# Mutating a nanobody against ribosomal protein uL23m

The starting design was a 116-residue nanobody directed at large ribosomal subunit protein uL23m from Planctomycetota. Nothing was measured: all structures and outcomes here were computed.

Target: MHLANTRNAYSFEVHPKSNKIQIRSAVEQLYNVKVLEVRTANIKGKPRRRGRFIGLTRHWKKAVVVLHKDNRIDLF

Starting design: QLQLVESGGGLVQAGGSLRLSCTASGSTIQMGWFRQGPGKEREFVAVISVILGMKYYVDSVKGRFTISRDNAKNTLYLQMNSLKSEDTAVYYCAARSADEYQRNYWGKGTRVTVSS

Here is the predicted structure of the unmutated complex.
Amino acid sequence: MHLANTRNAYSFEVHPKSNKIQIRSAVEQLYNVKVLEVRTANIKGKPRRRGRFIGLTRHWKKAVVVLHKDNRIDLF
Amino acid sequence: QLQLVESGGGLVQAGGSLRLSCTASGSTIQMGWFRQGPGKEREFVAVISVILGMKYYVDSVKGRFTISRDNAKNTLYLQMNSLKSEDTAVYYCAARSADEYQRNYWGKGTRVTVSS
């Protein structure tokens, strides 16, 4: 049975310069878990009105970290 | 012992904004915010890792709250925007110590009241 139906994925906001290798290593080391996959996406700012001006919200990078089904992130 | 001091709580109208701060007395590897509303159990709000700045939020605050940290000042922030009455709570700073692996510390809390 492949892991297509796993629900053990966590979405993190990460520094835009972070790469998948750094993210995997940090999650595994910090939370003592096995990471199966890291997916990243750059999220562009959205148009937002600031009084009379239109600007963009801050860009950021989303990382989806998929864990082994026997592992979970214990934040505190 | 690691000490955490929160500040920035207060009374704010719905739709308003507030910024909480928490200063740590020592080295941390992870910091975060929890909250406890009236008659409710303490719940997770947001966390940031120190090394890579990885952030994780409870779904109910995503897009409204931003966690951040100033490494030089050893200070954690929570920018709370678009506040709702359900955000009324005592907000607690939490940290995992760099010196005592897996040991967690808590602040005394700062009260946030969101009025309609």

Residues are numbered sequentially along each chain, not by an antibody scheme.

The binder's F34, F44, V47, A94 and N104 gathered around target loop residues L75 and F76, while its Q30 hydrogen-bonded to target Y31. Binder L52 and M54 lay against the target helix carrying Q22, A26 and V27. Along a target strand, binder K55 paired with E13, and binder Y56 covered Y10, S11 and F12.

Each mutant was compared with its parent, the best design up to that point.

## M31->F + K55->Y

In silico, this mutant's affinity declined relative to the parent. Binder M31 had only grazed target F76, whereas K55 held target E13 through packing, a backbone hydrogen bond and a salt bridge. Tyrosine cannot supply that charge pair, but the mutant had no reliable pose, and neither mutation could be blamed alone.

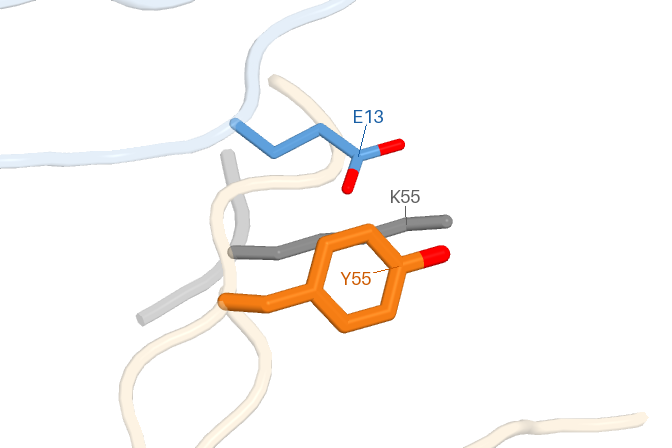
K55->Y beside target E13, with the old side chain gray, the new one orange and the target blue. In every panel, a dashed line is a polar contact in that particular model; some don't hold up in repeat predictions, and the text doesn't count them.

## M54->W + A95->V

Modeling suggested that the binder lost affinity with this pair. Its M54 had nestled against target V14, A26 and V27, while its A95 brushed target F76. Either larger side chain might have caused crowding, although the complex was too uncertain to tell.

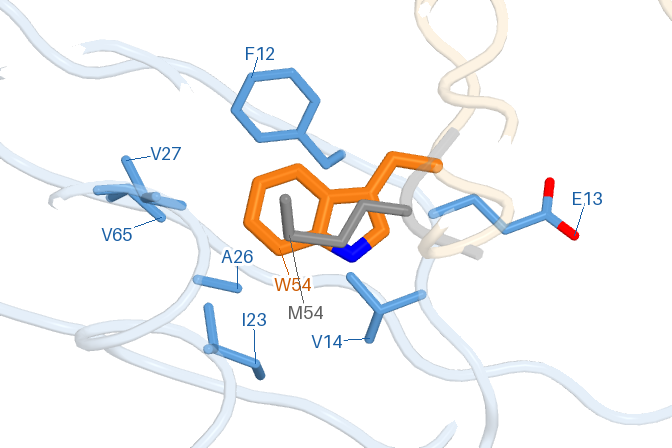
M54->W among target residues including V14, I23, A26 and V27.

## Q30->M + G53->D

The predicted effect on binding was a gain, and this mutant became the parent. Binder M30 gave up glutamine's hydrogen bonds to target Y31 and the L75 backbone but stayed against Y31 and F76, rings that plausibly suit a nonpolar neighbor. Binder D53, like the glycine, made little contact. Nearby, binder L52 gained a backbone hydrogen bond with target H15 and traded packing on A26 for S18. The two mutations' contributions were not separated.

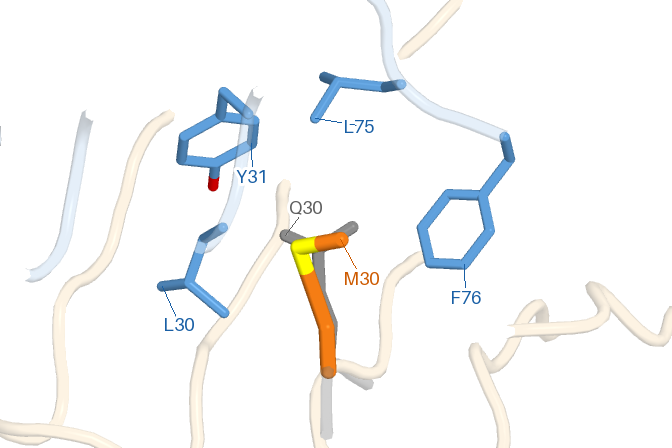
Q30->M with target L30, Y31, L75 and F76.

## M54->Y

In the computational screen, M54->Y was predicted to weaken binding greatly. Methionine had fitted against target V14, A26 and V27; with tyrosine, the binder could not be placed reliably. Together with the earlier tryptophan mutant, this suggested a site better suited to a flexible chain than a bulky ring.

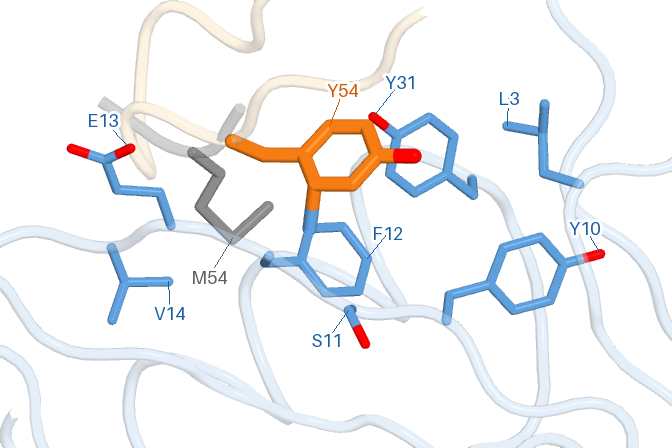
M54->Y with target residues including Y10, F12, V14 and Y31.

## G32->A + V47->P

This mutant's modeled grip on the target loosened sharply. Binder G32 had skimmed target F76, and binder V47 had rested on target L75. No dependable structure emerged. Proline can disrupt a strand's backbone hydrogen bonding, but this pair alone could not identify the cause.

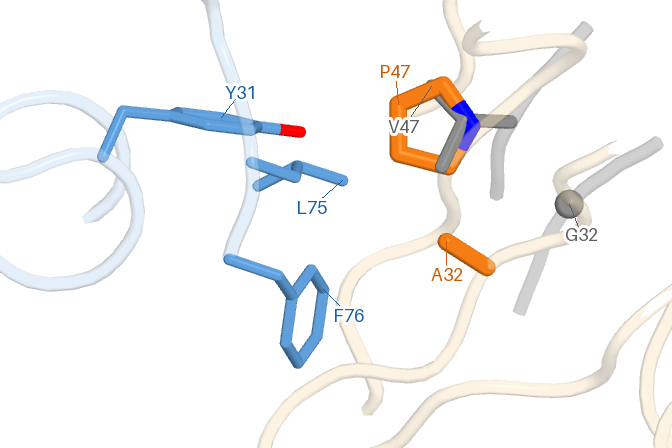
G32->A + V47->P near target Y31, L75 and F76.

## M30->K

With M30->K on the binder, predicted binding was down against the parent. Lysine hydrogen-bonded to the target backbone at D74 and L75 and still met F76, but lost methionine's packing on Y31. The new polar bonds apparently did not repay the cost of placing a charge in nonpolar surroundings.

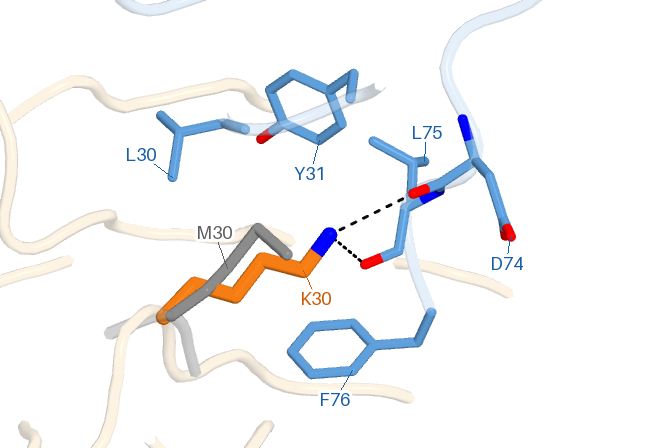
M30->K with target L30, Y31, D74, L75 and F76.

## R103->E

The computed affinity of this mutant was on par with the parent, which was kept. Neither residue at binder position 103 contacted the target consistently, which probably explained why reversing the charge mattered so little.

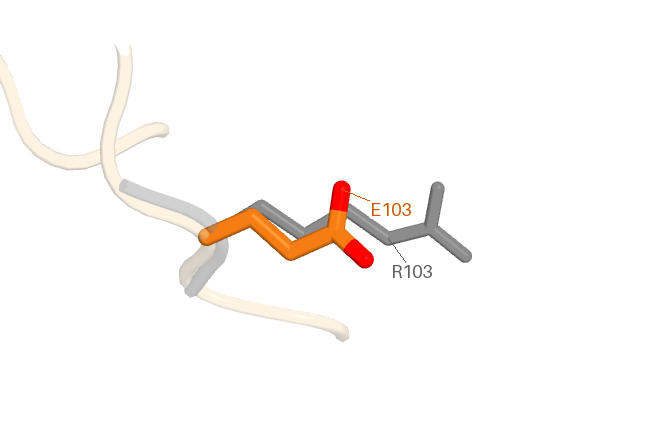
R103->E, with no target residue close enough to draw.

## L52->D

Modeling indicated a large loss of affinity upon L52->D. Leucine had packed against target S18, Q22 and I23 while its backbone bonded to H15. Aspartate kept none of this and scarcely reached target A26. A short, charged side chain seemed a poor match for this surface.

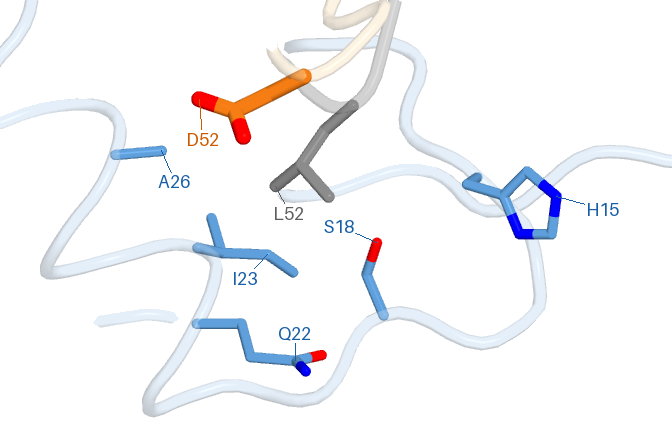
L52->D with target H15, S18, Q22, I23 and A26.

## L52->S

The binding prediction for L52->S was a large loss. Serine shed the same contacts as aspartate, including the backbone bond to target H15. Because serine is neutral, missing bulk was a likelier shared cause than charge.

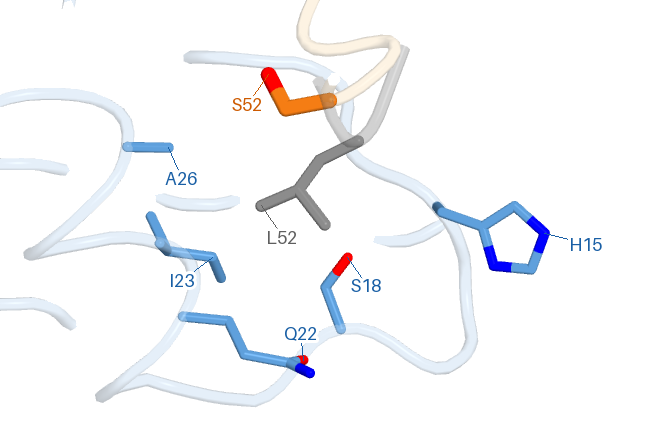
L52->S with target H15, S18, Q22, I23 and A26.

## G32->A

On its own, G32->A was predicted to strengthen binding, and it was carried forward. The added methyl group turned a glancing contact with target F76 into packing, presumably by filling a small gap. Binder M30 also reached target L30, and binder M54 reached target F12. This result pointed to proline as the problem in G32->A + V47->P: one harmful mutation can hide a helpful partner.

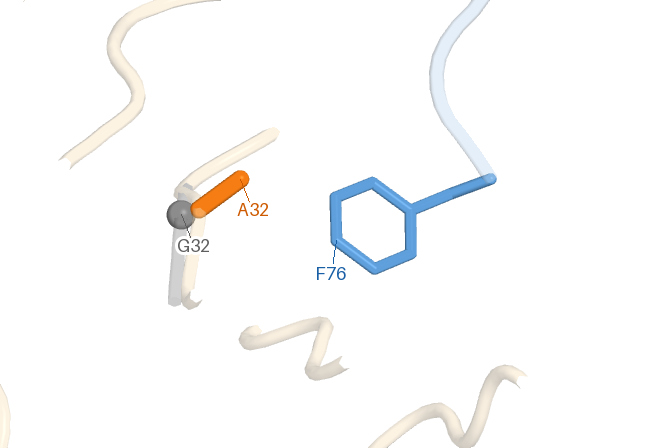
G32->A beside target F76.

## L52->Y

The modeled grip neither tightened nor loosened, so leucine stayed. Tyrosine preserved the backbone bond to target H15 and the packing on S18 and Q22, exchanging I23 for A26. A second large side chain could apparently do leucine's job.

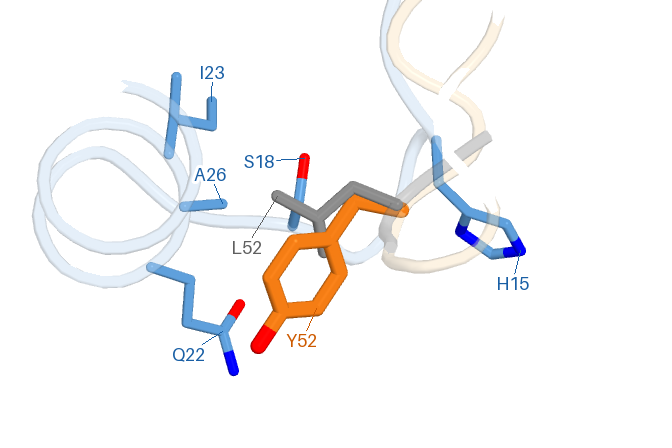
L52->Y with target H15, S18, Q22, I23 and A26.

## M30->L

M30->L left predicted binding flat against the parent, and methionine was retained. Leucine still lay on target Y31 and F76. It lost contact with the target's L30, which binder I29 picked up, perhaps in compensation.

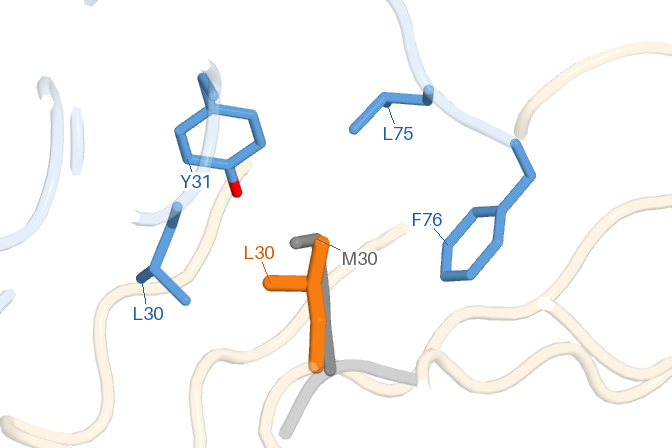
Binder M30->L with the target's L30, Y31, L75 and F76.

## I29->Y + V47->L

In silico, affinity fell below the parent's. Binder Y29 settled on target L30, which isoleucine had only brushed. Binder L47, however, replaced valine's packing on target L75 with faint contacts to Y31, L75 and F76, and binder R96 lost a hydrogen bond to the target L30 backbone. Either mutation could have been responsible.

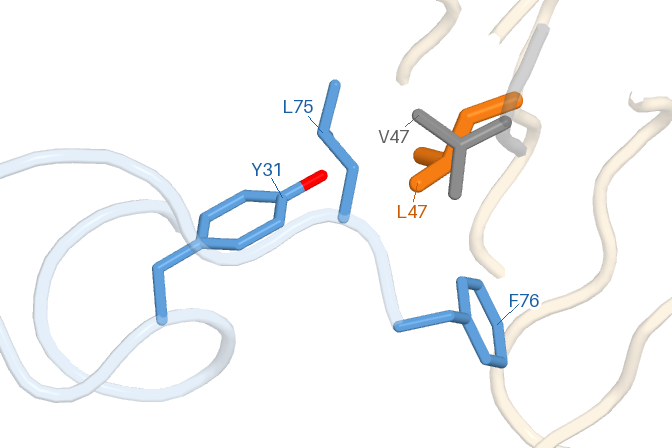
V47->L with target Y31, L75 and F76.

## S49->A

Modeling suggested that the binder gained affinity, making this mutant the new parent. Serine had hardly met target L30, whereas alanine packed against it, and binder I51 gained contact with target A26. Removing a hydroxyl probably let this nonpolar patch close more snugly.

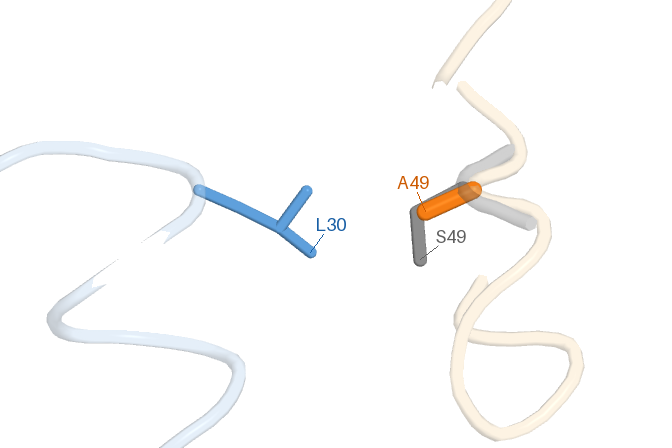
S49->A beside target L30.

## N104->L

The predicted result for N104->L was a loss of binding. Both side chains packed against target F76, so that contact did not explain it. The cost may have arisen elsewhere: binder V47 and W106 lost their packing on target L75 and F76, respectively, and binder R96 lost its bond to the target L30 backbone.

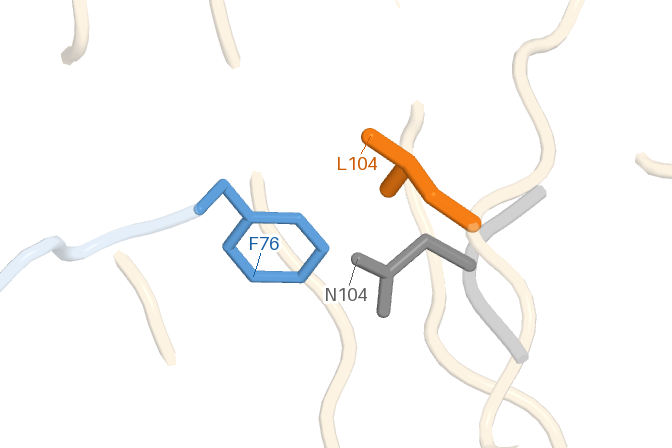
N104->L beside target F76.

## L52->H

L52->H was predicted to weaken binding. Histidine kept the backbone bond to target H15 and added a hydrogen bond to S18, but gave up leucine's packing on I23 and A26. Nonpolar coverage of the helix seemed worth more than the extra bond.

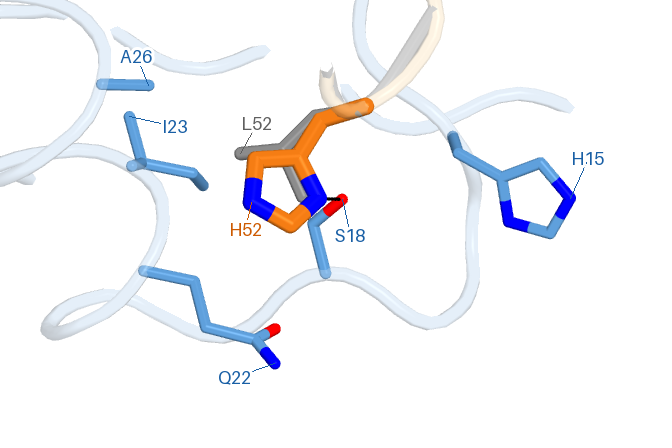
L52->H with target H15, S18, Q22, I23 and A26.

## The resulting design and what the target wants

The best design carried Q30->M + G32->A + S49->A + G53->D. It was predicted to bind far better than the start, with a confidently modeled interface.

Final design: QLQLVESGGGLVQAGGSLRLSCTASGSTIMMAWFRQGPGKEREFVAVIAVILDMKYYVDSVKGRFTISRDNAKNTLYLQMNSLKSEDTAVYYCAARSADEYQRNYWGKGTRVTVSS

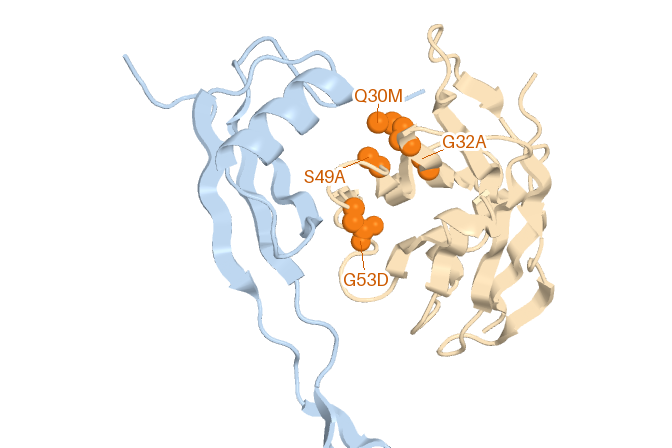
The final complex, with the target pale blue, the binder pale orange and side chains that differ from the start as orange spheres.

The predictions favored a close, largely nonpolar fit around target L30, Y31, L75 and F76. On the binder, that meant methionine or leucine at 30, alanine at 32 and 49, and valine retained at 47. Binder F34, F44, A94, R96, N104 and W106 completed this enclosure.

Against the target helix, they favored leucine or tyrosine at binder position 52, with its backbone bonded to target H15, and flexible methionine at 54. Binder K55 and Y56 held the target strand through a salt bridge to E13 and aromatic packing on Y10 and F12.

They disfavored aspartate, serine or histidine at binder position 52, bulky rings at 54, lysine at 30, proline at 47 and leucine at 104. Overall, small refinements of fit fared better in the models than large additions of bulk or hydrogen bonds gained at the expense of packing.